User: The target is an archaeal RelE/StbE replicon stabilization toxin: MSYEIIVHSRAAKSIKELPKSHRAKLSEFLDTLKNNPVPFRKFDIKKLKGYQDRYRARFGDFRLTYQIDKKEKVILVLKLERRGRAYK

The starting binder is an antibody Fv: VH: EVQLVESGGGLIQPGGSLRLSCVVSGFTVSDHHMSWIRQAPGKGLEWVSVINEAGLTDYADSVKGRFTISRDSSQNTLYLQMNSLRAEDTAVYYCARDDLDKYAWGQGTLVTVSS VL: DIQMTQSPSPLSASVGDRVTITCQASQDVYRFVNWYQQKPGKAPKLLIHDASNLEAGVPSRFSGSGSGTDFTFTISSLQPEDIATYYCQQELSYPHTFGGGTKVEIK

Modelled complex:
């Protein structure tokens, strides 16, 4: 049984404004999550403490926060943010 | 300590313009989603606009084309430029850090649009 | 836009009563609902995020539940300091729409 991807408003706008190559990487990742919600062998993923099934995946200078809702069989994409402001 | 302090409200006639300011401290304004929310006297809350970390913006339909959200990271300040003001824009305007797990609101500034 | 329909409004109760406020979204918003408390002349205060997660420092008598379209906010034993207006808000999509508010008063 595959998971459905649901995108929070904070993430949706940021995803649409990503460069095309970044959107392609993210699309591949989200497709992977549908059948393998924690693909740690292929992607740089960290489980976030203090939450049930919330994770952060890193892709170059951006990172995606998502959460698995096993009961409803959905992956909730919560936030997309850019790394690297701290690297000035 | 996180603080958000709005200013720039006042009495203005319809068709006029105002710029609201929100000076923030305890965080960098450009590191978070920042929003303006308003509340007409005796009424509920209405989201007005957002600017995200990348500078991308969005607006409620009722203000689109008339209001502009912006920020100045060097002064750690969020702005709302309000043009072509209408009576229905009368409200207390709140500045908010509207970011996952990092919510904070200012105390608001009153804008009154009246003949 | 996603409509958030909040009831009751207003609500009168006695100190010690269990108070229940409901919010219904016009479409599935999953768990993306917040609850705010607002006292006269003050900014709204976030009490609950993500339907059920209590903010730090918020008394345990406050709770939230629900997912999808139906959400419930509960005060297990109403205290005098809980007199306020309460708002739900969805965050699935912009605009982040609010319910109409529930003013809680003491009988």
């Amino acid at each position: 049984m595959s998971y459905e991807i649901i995108v929070h408003s904070r993430a949706a706008k940021s995803i649409k404004e990503l460069p095309k190559s970044h959107r392609a990487k993210l699309s591949e990742f989200l497709d992977t999550l549908k059948n393998n919600p924690v693909p740690f062998r292929k992607f740089d993923i960290k489980k976030l403490k203090g939450y049930q099934d919330r994770y952060r995946a890193r892709f170059g200078d951006f990172r995606l926060t998502y959460q698995i809702d096993k009961k409803e069989k959905v992956i909730l994409v919560l936030k997309l943010e850019r790394r690297g402001r701290a690297y000035k | 300590e996180v603080q958000l302090v709005e200013s720039g409200g006042g009495l203005i006639q319809p068709g006029g313009s105002l710029r609201l300011s929100c000076v923030v401290s305890g965080f960098t304004v450009s590191d978070h989603h920042m929003s303006w929310i308003r509340q007409a006297p005796g009424k509920g809350l209405e989201w007005v606009s957002v600017i995200n970390e990348a500078g991308l913006t969005d607006y409620a339909d009722s203000v689109k084309g008339r209001f502009t959200i912006s920020r100045d990271s060097s002064q750690n300040t969020l702005y709302l430029q309000m043009n072509s003001l209408r009576a229905e824009d009368t409200a207390v305007y709140y500045c908010a850090r509207d970011d996952l797990d990092k919510y904070a609101w200012g105390q608001g500034t009153l804008v009154t649009v009246s003949s | 836009d996603i409509q958030m329909t909040q009831s009751p409004s207003p609500l009168s109760a006695s100190v010690g009563d269990r108070v229940t406020i409901t919010c219904q979204a016009s479409q599935d918003v999953y768990r993306f609902v917040n609850w705010y408390q607002q006292k006269p002349g003050k900014a709204p205060k976030l009490l609950i995020h993500d339907a059920s997660n209590l903010e730090a420092g918020v008394p345990s008598r406050f709770s939230g539940s629900g997912s999808g379209t139906d959400f419930t906010f509960t005060i297990s034993s109403l205290q005098p300091e809980d007199i306020a207006t309460y708002y739900c808000q969805q965050e699935l999509s912009y605009p982040h729409t609010f319910g109409g508010g529930t003013k809680v008063e003491i009988k």

Where does it sit?

Expert: It covers the target's H8-S9-R10 loop, the helix carrying K13 and E17, and a strand surface including I6, R54, L76, L78 and K79. Binder residues take H: or L: for the heavy or light chain, numbered sequentially along each, while unprefixed residues are the target's. All structures and binding outcomes here are computed, and none is measured. Each mutant is built on the incumbent, the best design so far.

User: How does L:E91D stack up against the starting design?

Expert: It is predicted to be far ahead, and becomes the incumbent. This CDR-L3 residue keeps its backbone hydrogen bonds to H8 and S9 and its salt bridge with R10, and adds a hydrogen bond to H8. The shorter acid may fit this loop better. R10 also gains packing from H:L100, though it loses its bonds to H:D98 and H:Y103.

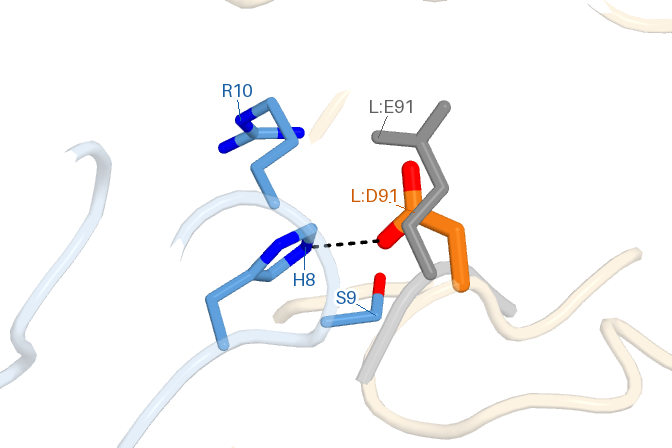
L:E91D beside H8, S9 and R10, with the old side chain gray, the new one orange and the target's residues blue. Dashes in these pictures mark polar contacts in a single prediction; a bond that most other predictions lack is treated as absent in the text.

User: Does L:F32W/L:D91N reduce binding to the target?

Expert: Yes, the predicted drop is large, and the mutant cannot be placed reliably. In the incumbent, L:F32 of CDR-L1 rests against H8, L76 and L78, while L:D91 pairs with R10. Tryptophan may crowd that surface and asparagine removes the charge, but their effects cannot be separated.

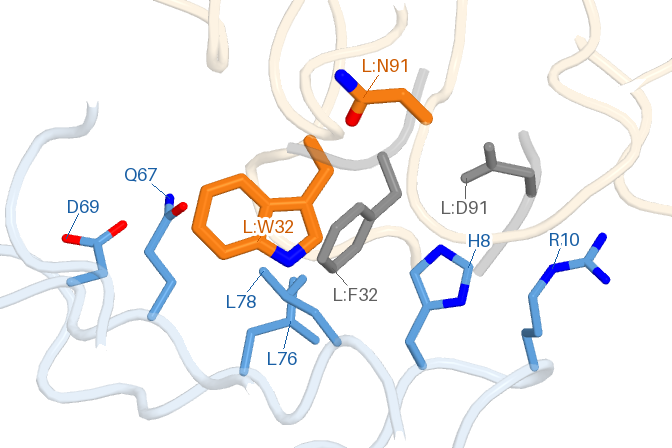
L:F32W/L:D91N with H8, R10, L76 and L78.

User: Does the H:H33Y mutant still hold onto the target as well as before?

Expert: No, it is modelled to hold on far less well. Like histidine, tyrosine at this CDR-H1 position lies against R10 and hydrogen-bonds to its backbone. H:D98 and H:D99 gain bonds to R10, but H:D99 and H:L100 lose K79, and H:D31 loses a salt bridge with R85. That trade may be costly.

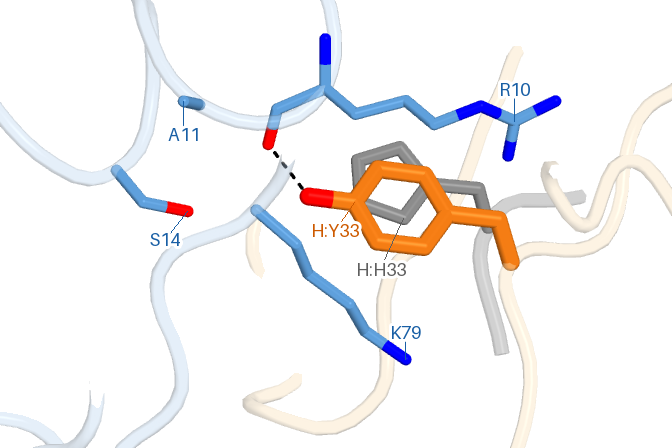
H:H33Y among R10, A11, S14 and K79.

User: How does H:L100V/L:F32K change affinity?

Expert: It probably lowers it sharply, as the prediction yields no dependable complex. H:L100 in CDR-H3 normally nestles against R10, T65, L78 and K79, sharing L78 with L:F32. Valine has less reach and lysine puts a charge against nonpolar side chains, so either could be responsible.

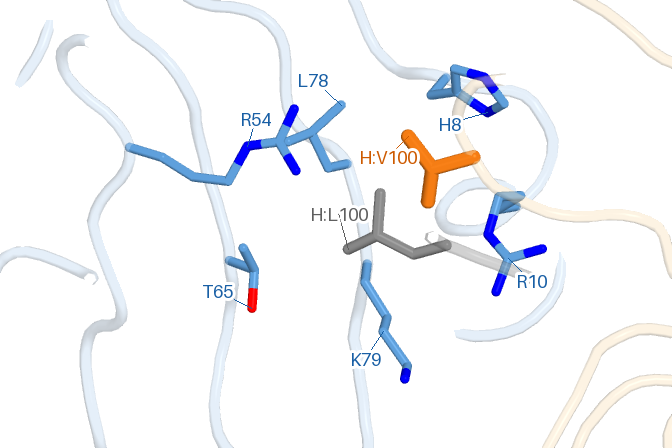
H:L100V with R10, T65, L78 and K79.

User: Does L:L92D leave binding intact?

Expert: No, it is predicted to impair it severely, leaving the docking uncertain. The leucine in CDR-L3 meets S9 through a backbone-to-backbone hydrogen bond, which aspartate could also make, so the contacts do not explain the loss.

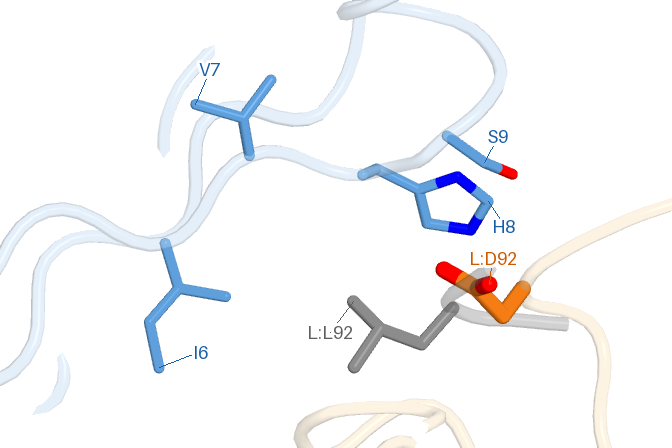
L:L92D beside I6, V7, H8 and S9.

User: Is H:G55A/H:K102A likely to strengthen binding?

Expert: Yes, the predictions favor it, and it becomes the incumbent. Neither position, in CDR-H2 and CDR-H3 respectively, touches the target consistently before or after. Replacing glycine might stiffen a loop, and removing lysine might help against a basic surface, but neither mutation can be credited alone.

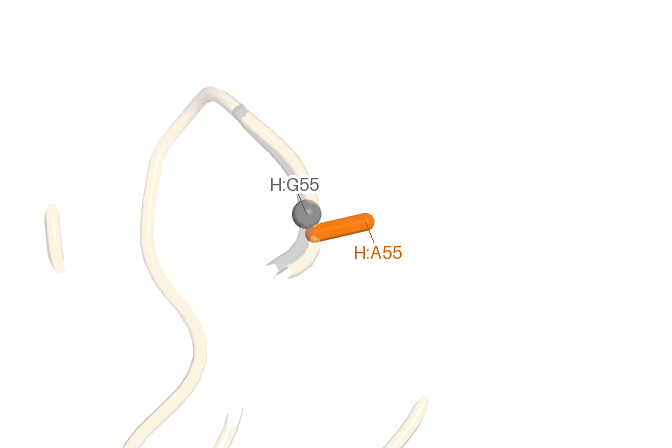
H:G55A, with no target residue close enough to draw.

User: On this background, how does H:H33Y stack up against the incumbent?

Expert: It is predicted to come out ahead, and is carried forward. Tyrosine keeps histidine's contacts with R10 and now also reaches K79, while H:D98 regains its bonds to R10. The gain comes despite some lost packing elsewhere and H:E53 approaching the like-charged E81. This time H:D99 and H:L100 keep K79, which may be why the same mutation fares differently once the two alanines are present.

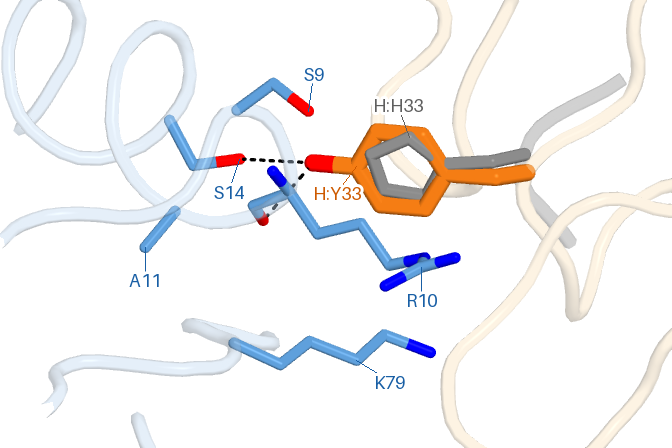
H:H33Y with S9, R10, S14 and K79.

User: Does L:F32Y reduce binding?

Expert: Yes, substantially in the prediction. The ring still lies against H8 and L76 but loses L78, and neighboring L:Y30 stops packing against D69. The added hydroxyl may fit poorly on this largely nonpolar patch and displace the ring.

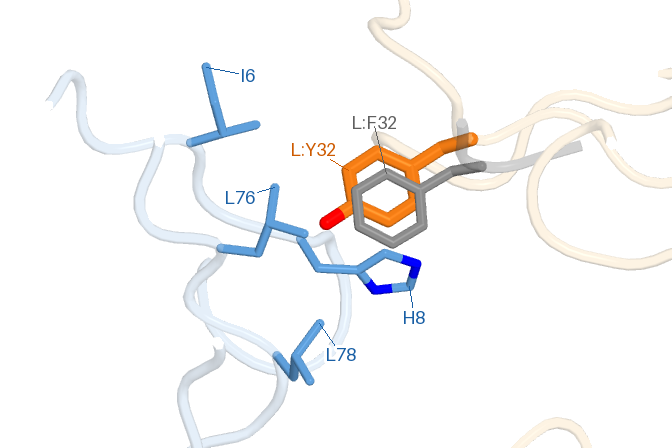
L:F32Y against I6, H8, L76 and L78.

User: Does the L:H96M mutant hold on as well as the incumbent?

Expert: No, its computed hold is much weaker, with no trustworthy placement on the target. The CDR-L3 histidine hydrogen-bonds to S9. Methionine is a poor substitute for that polar ring, which suggests that the bond or the ring's shape matters.

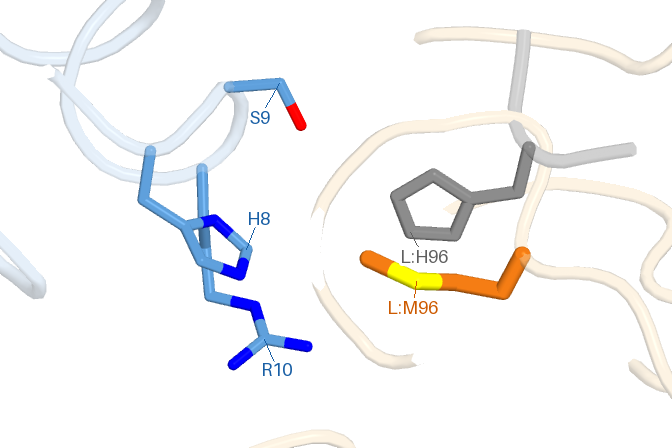
L:H96M near H8, S9 and R10.

User: How does H:A54D change affinity?

Expert: The prediction leaves it about unchanged, so the incumbent stays. Alanine in CDR-H2 only grazes Y87, whereas aspartate forms a salt bridge with R85. At the edge of the site, that pairing may merely repay the cost of taking both charges away from water.

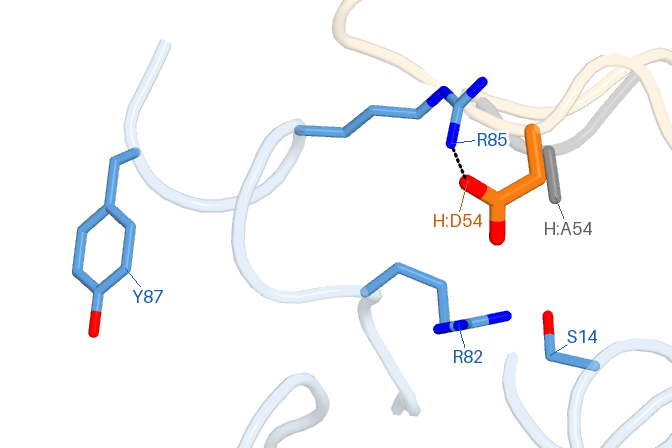
H:A54D with R82, R85 and Y87.

User: Does H:D31K leave binding intact?

Expert: Yes, predicted binding is essentially untouched, and the mutation is not kept. In this background, neither residue at this CDR-H1 position has a lasting target contact, which probably explains why reversing the charge is tolerated.

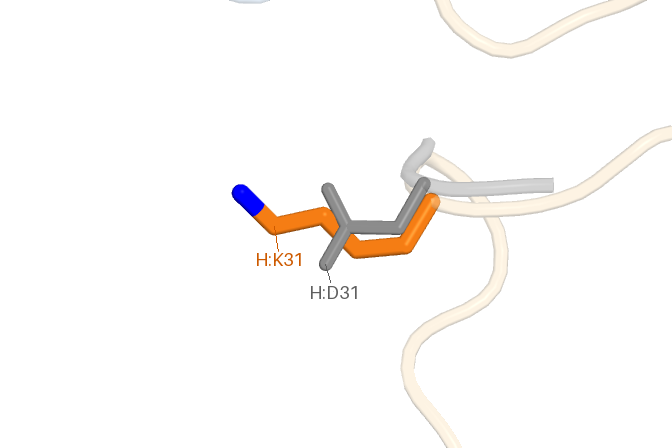
H:D31K, with no target residue within drawing range.

User: Is L:L92N likely to strengthen binding?

Expert: No, it is expected to weaken it greatly. The backbone bond to S9 survives, but the neighbors rearrange. L:F32 trades L76 for I6, L:Y30 loses its packing on D69, and L:D91 gains packing on H8 but loses its salt bridge with R10. Together with the aspartate result, this suggests that leucine helps position the surrounding light-chain residues.

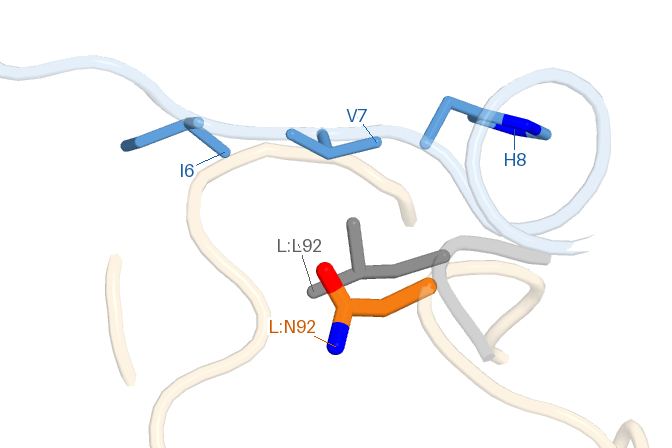
L:L92N beside I6, V7 and H8.

User: How does L:D91A stack up against the incumbent?

Expert: It is predicted to fall far behind, with no convincing bound arrangement. Alanine removes the carboxylate that hydrogen-bonds to H8 and pairs with R10. Since glutamate also does much worse than aspartate, both the charge and its reach appear to matter.

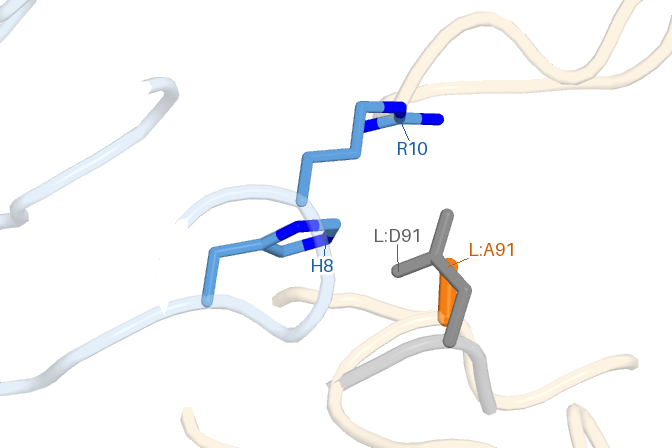
L:D91A laid onto the incumbent's pose, with H8 and R10.

User: Does H:L56E/H:T57H reduce binding?

Expert: No, modelled binding holds about level, and the incumbent remains. In CDR-H2, glutamate keeps leucine's packing against K13 and E17 and adds packing and a hydrogen bond with S14. Histidine preserves threonine's backbone bond to K13. This edge seems tolerant, although the two mutations could offset each other.

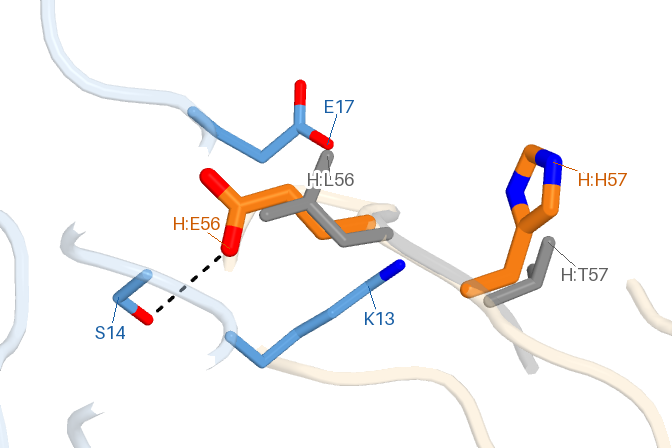
H:L56E/H:T57H alongside K13, S14 and E17.

User: Does the H:L100R/H:Y103R mutant still hold on as well?

Expert: No, it is predicted to hold on far less well, and the binder shifts on the target. Arginine at H:100 keeps L78 and picks up H8 and R10, but leaves T65 and K79 and sits near R54. Arginine at H:103 replaces a hydrogen bond to R10 with a like-charge encounter. H:Y33 and H:D99 also lose K79, and H:D101 loses its bond to Y51. Repulsion between CDR-H3 and this basic surface is a plausible cause, though neither arginine is tested alone.

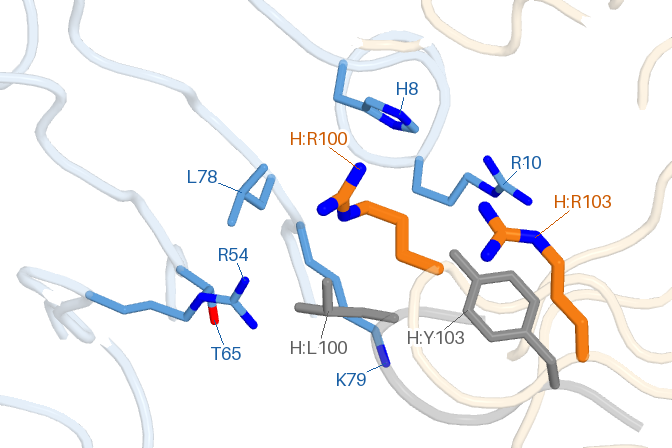
H:L100R/H:Y103R among H8, R10, R54, L78 and K79.

User: How does L:Y30F/L:F32L change affinity?

Expert: It probably lowers it a great deal, since the modelling finds no reliable binding position. L:Y30 in CDR-L1 lies against I6, D69 and L76 and hydrogen-bonds to D69. Phenylalanine lacks its hydroxyl, while leucine at L:32 removes the flat ring covering H8, L76 and L78. Either loss could account for the result.

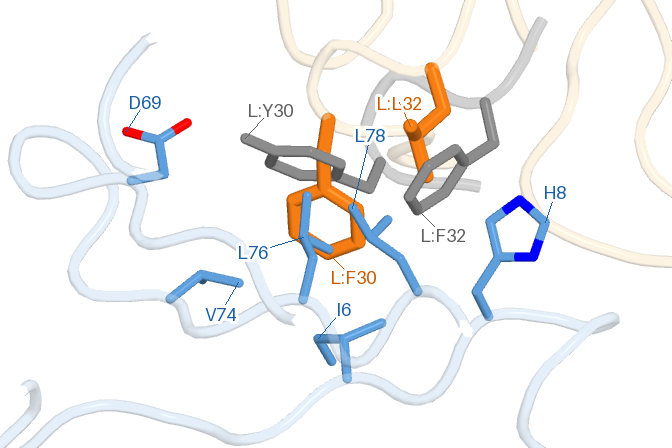
L:Y30F/L:F32L with I6, H8, D69, L76 and L78.

User: Does H:Y33V leave binding intact?

Expert: Yes, it is computed to be about the same, so tyrosine stays. Valine gives up the contacts with R10 and K79 and makes no persistent ones of its own. H:D98 and H:Y103 also lose R10, while H:L100 gains packing against it. The contacts do not explain why this costs so little, but the ring appears dispensable.

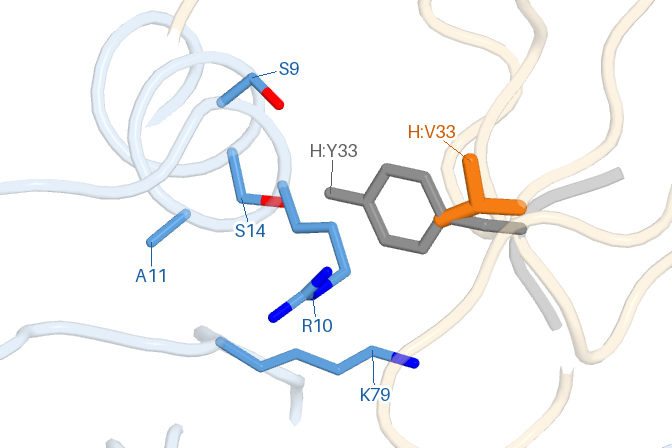
H:Y33V near S9, R10, S14 and K79.

User: Is H:D101Y/L:L92R likely to strengthen binding?

Expert: No, it is predicted to weaken it markedly. In CDR-H3, tyrosine loses aspartate's contacts with Y51 and turns the R54 salt bridge into a hydrogen bond. Arginine at L:92 keeps the S9 bond and adds packing on I6 and a bond to the V7 backbone. Meanwhile H:Y33, H:D99 and H:L100 all let go of K79. The lost charge pairs may outweigh the new contacts, but the blame cannot be assigned to one mutation.

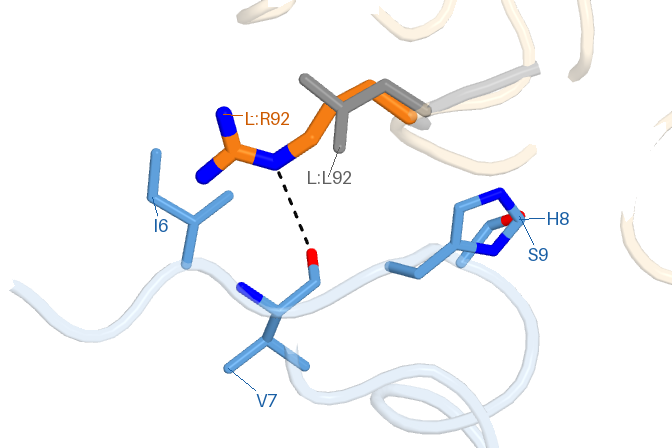
L:L92R beside I6, V7, H8 and S9.

User: Which design comes out best overall?

Expert: The one carrying H:H33Y/H:G55A/H:K102A/L:E91D, which has a confidently modelled interface and is predicted to bind far better than the start: VH: EVQLVESGGGLIQPGGSLRLSCVVSGFTVSDHYMSWIRQAPGKGLEWVSVINEAALTDYADSVKGRFTISRDSSQNTLYLQMNSLRAEDTAVYYCARDDLDAYAWGQGTLVTVSS VL: DIQMTQSPSPLSASVGDRVTITCQASQDVYRFVNWYQQKPGKAPKLLIHDASNLEAGVPSRFSGSGSGTDFTFTISSLQPEDIATYYCQQDLSYPHTFGGGTKVEIK

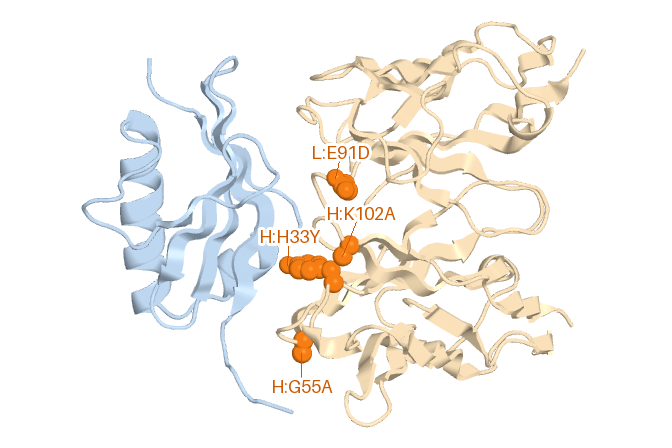
The whole final complex, with the target pale blue, the binder pale orange and the side chains that differ from the start as orange spheres.

User: What does this target want from a binder?

Expert: The predictions favor a precise light-chain fit around H8, S9 and R10. That means a short acid at L:91, histidine at L:96 to bond with S9, and leucine rather than a small polar residue at L:92. On the adjoining strand surface, they favor phenylalanine at L:32, where even an added hydroxyl is costly. L:Y30 and H:L100 complete the packing, although both are changed only in double mutants.

The basic residues appear to want acidic partners, with H:D98 facing R10, H:D99 facing K79 and H:D101 facing R54. The mutants that add arginines to CDR-H3 or break the salt bridge to K79 all fare much worse in the predictions, so both changes are best avoided.

There is more freedom at H:31, H:54, H:56 and H:57, where new charges or contacts bring no clear predicted gain. The alanines at H:55 and H:102 help as a pair without steady target contacts. With them present, tyrosine or valine serves at H:33, but without them the predictions favor histidine over tyrosine.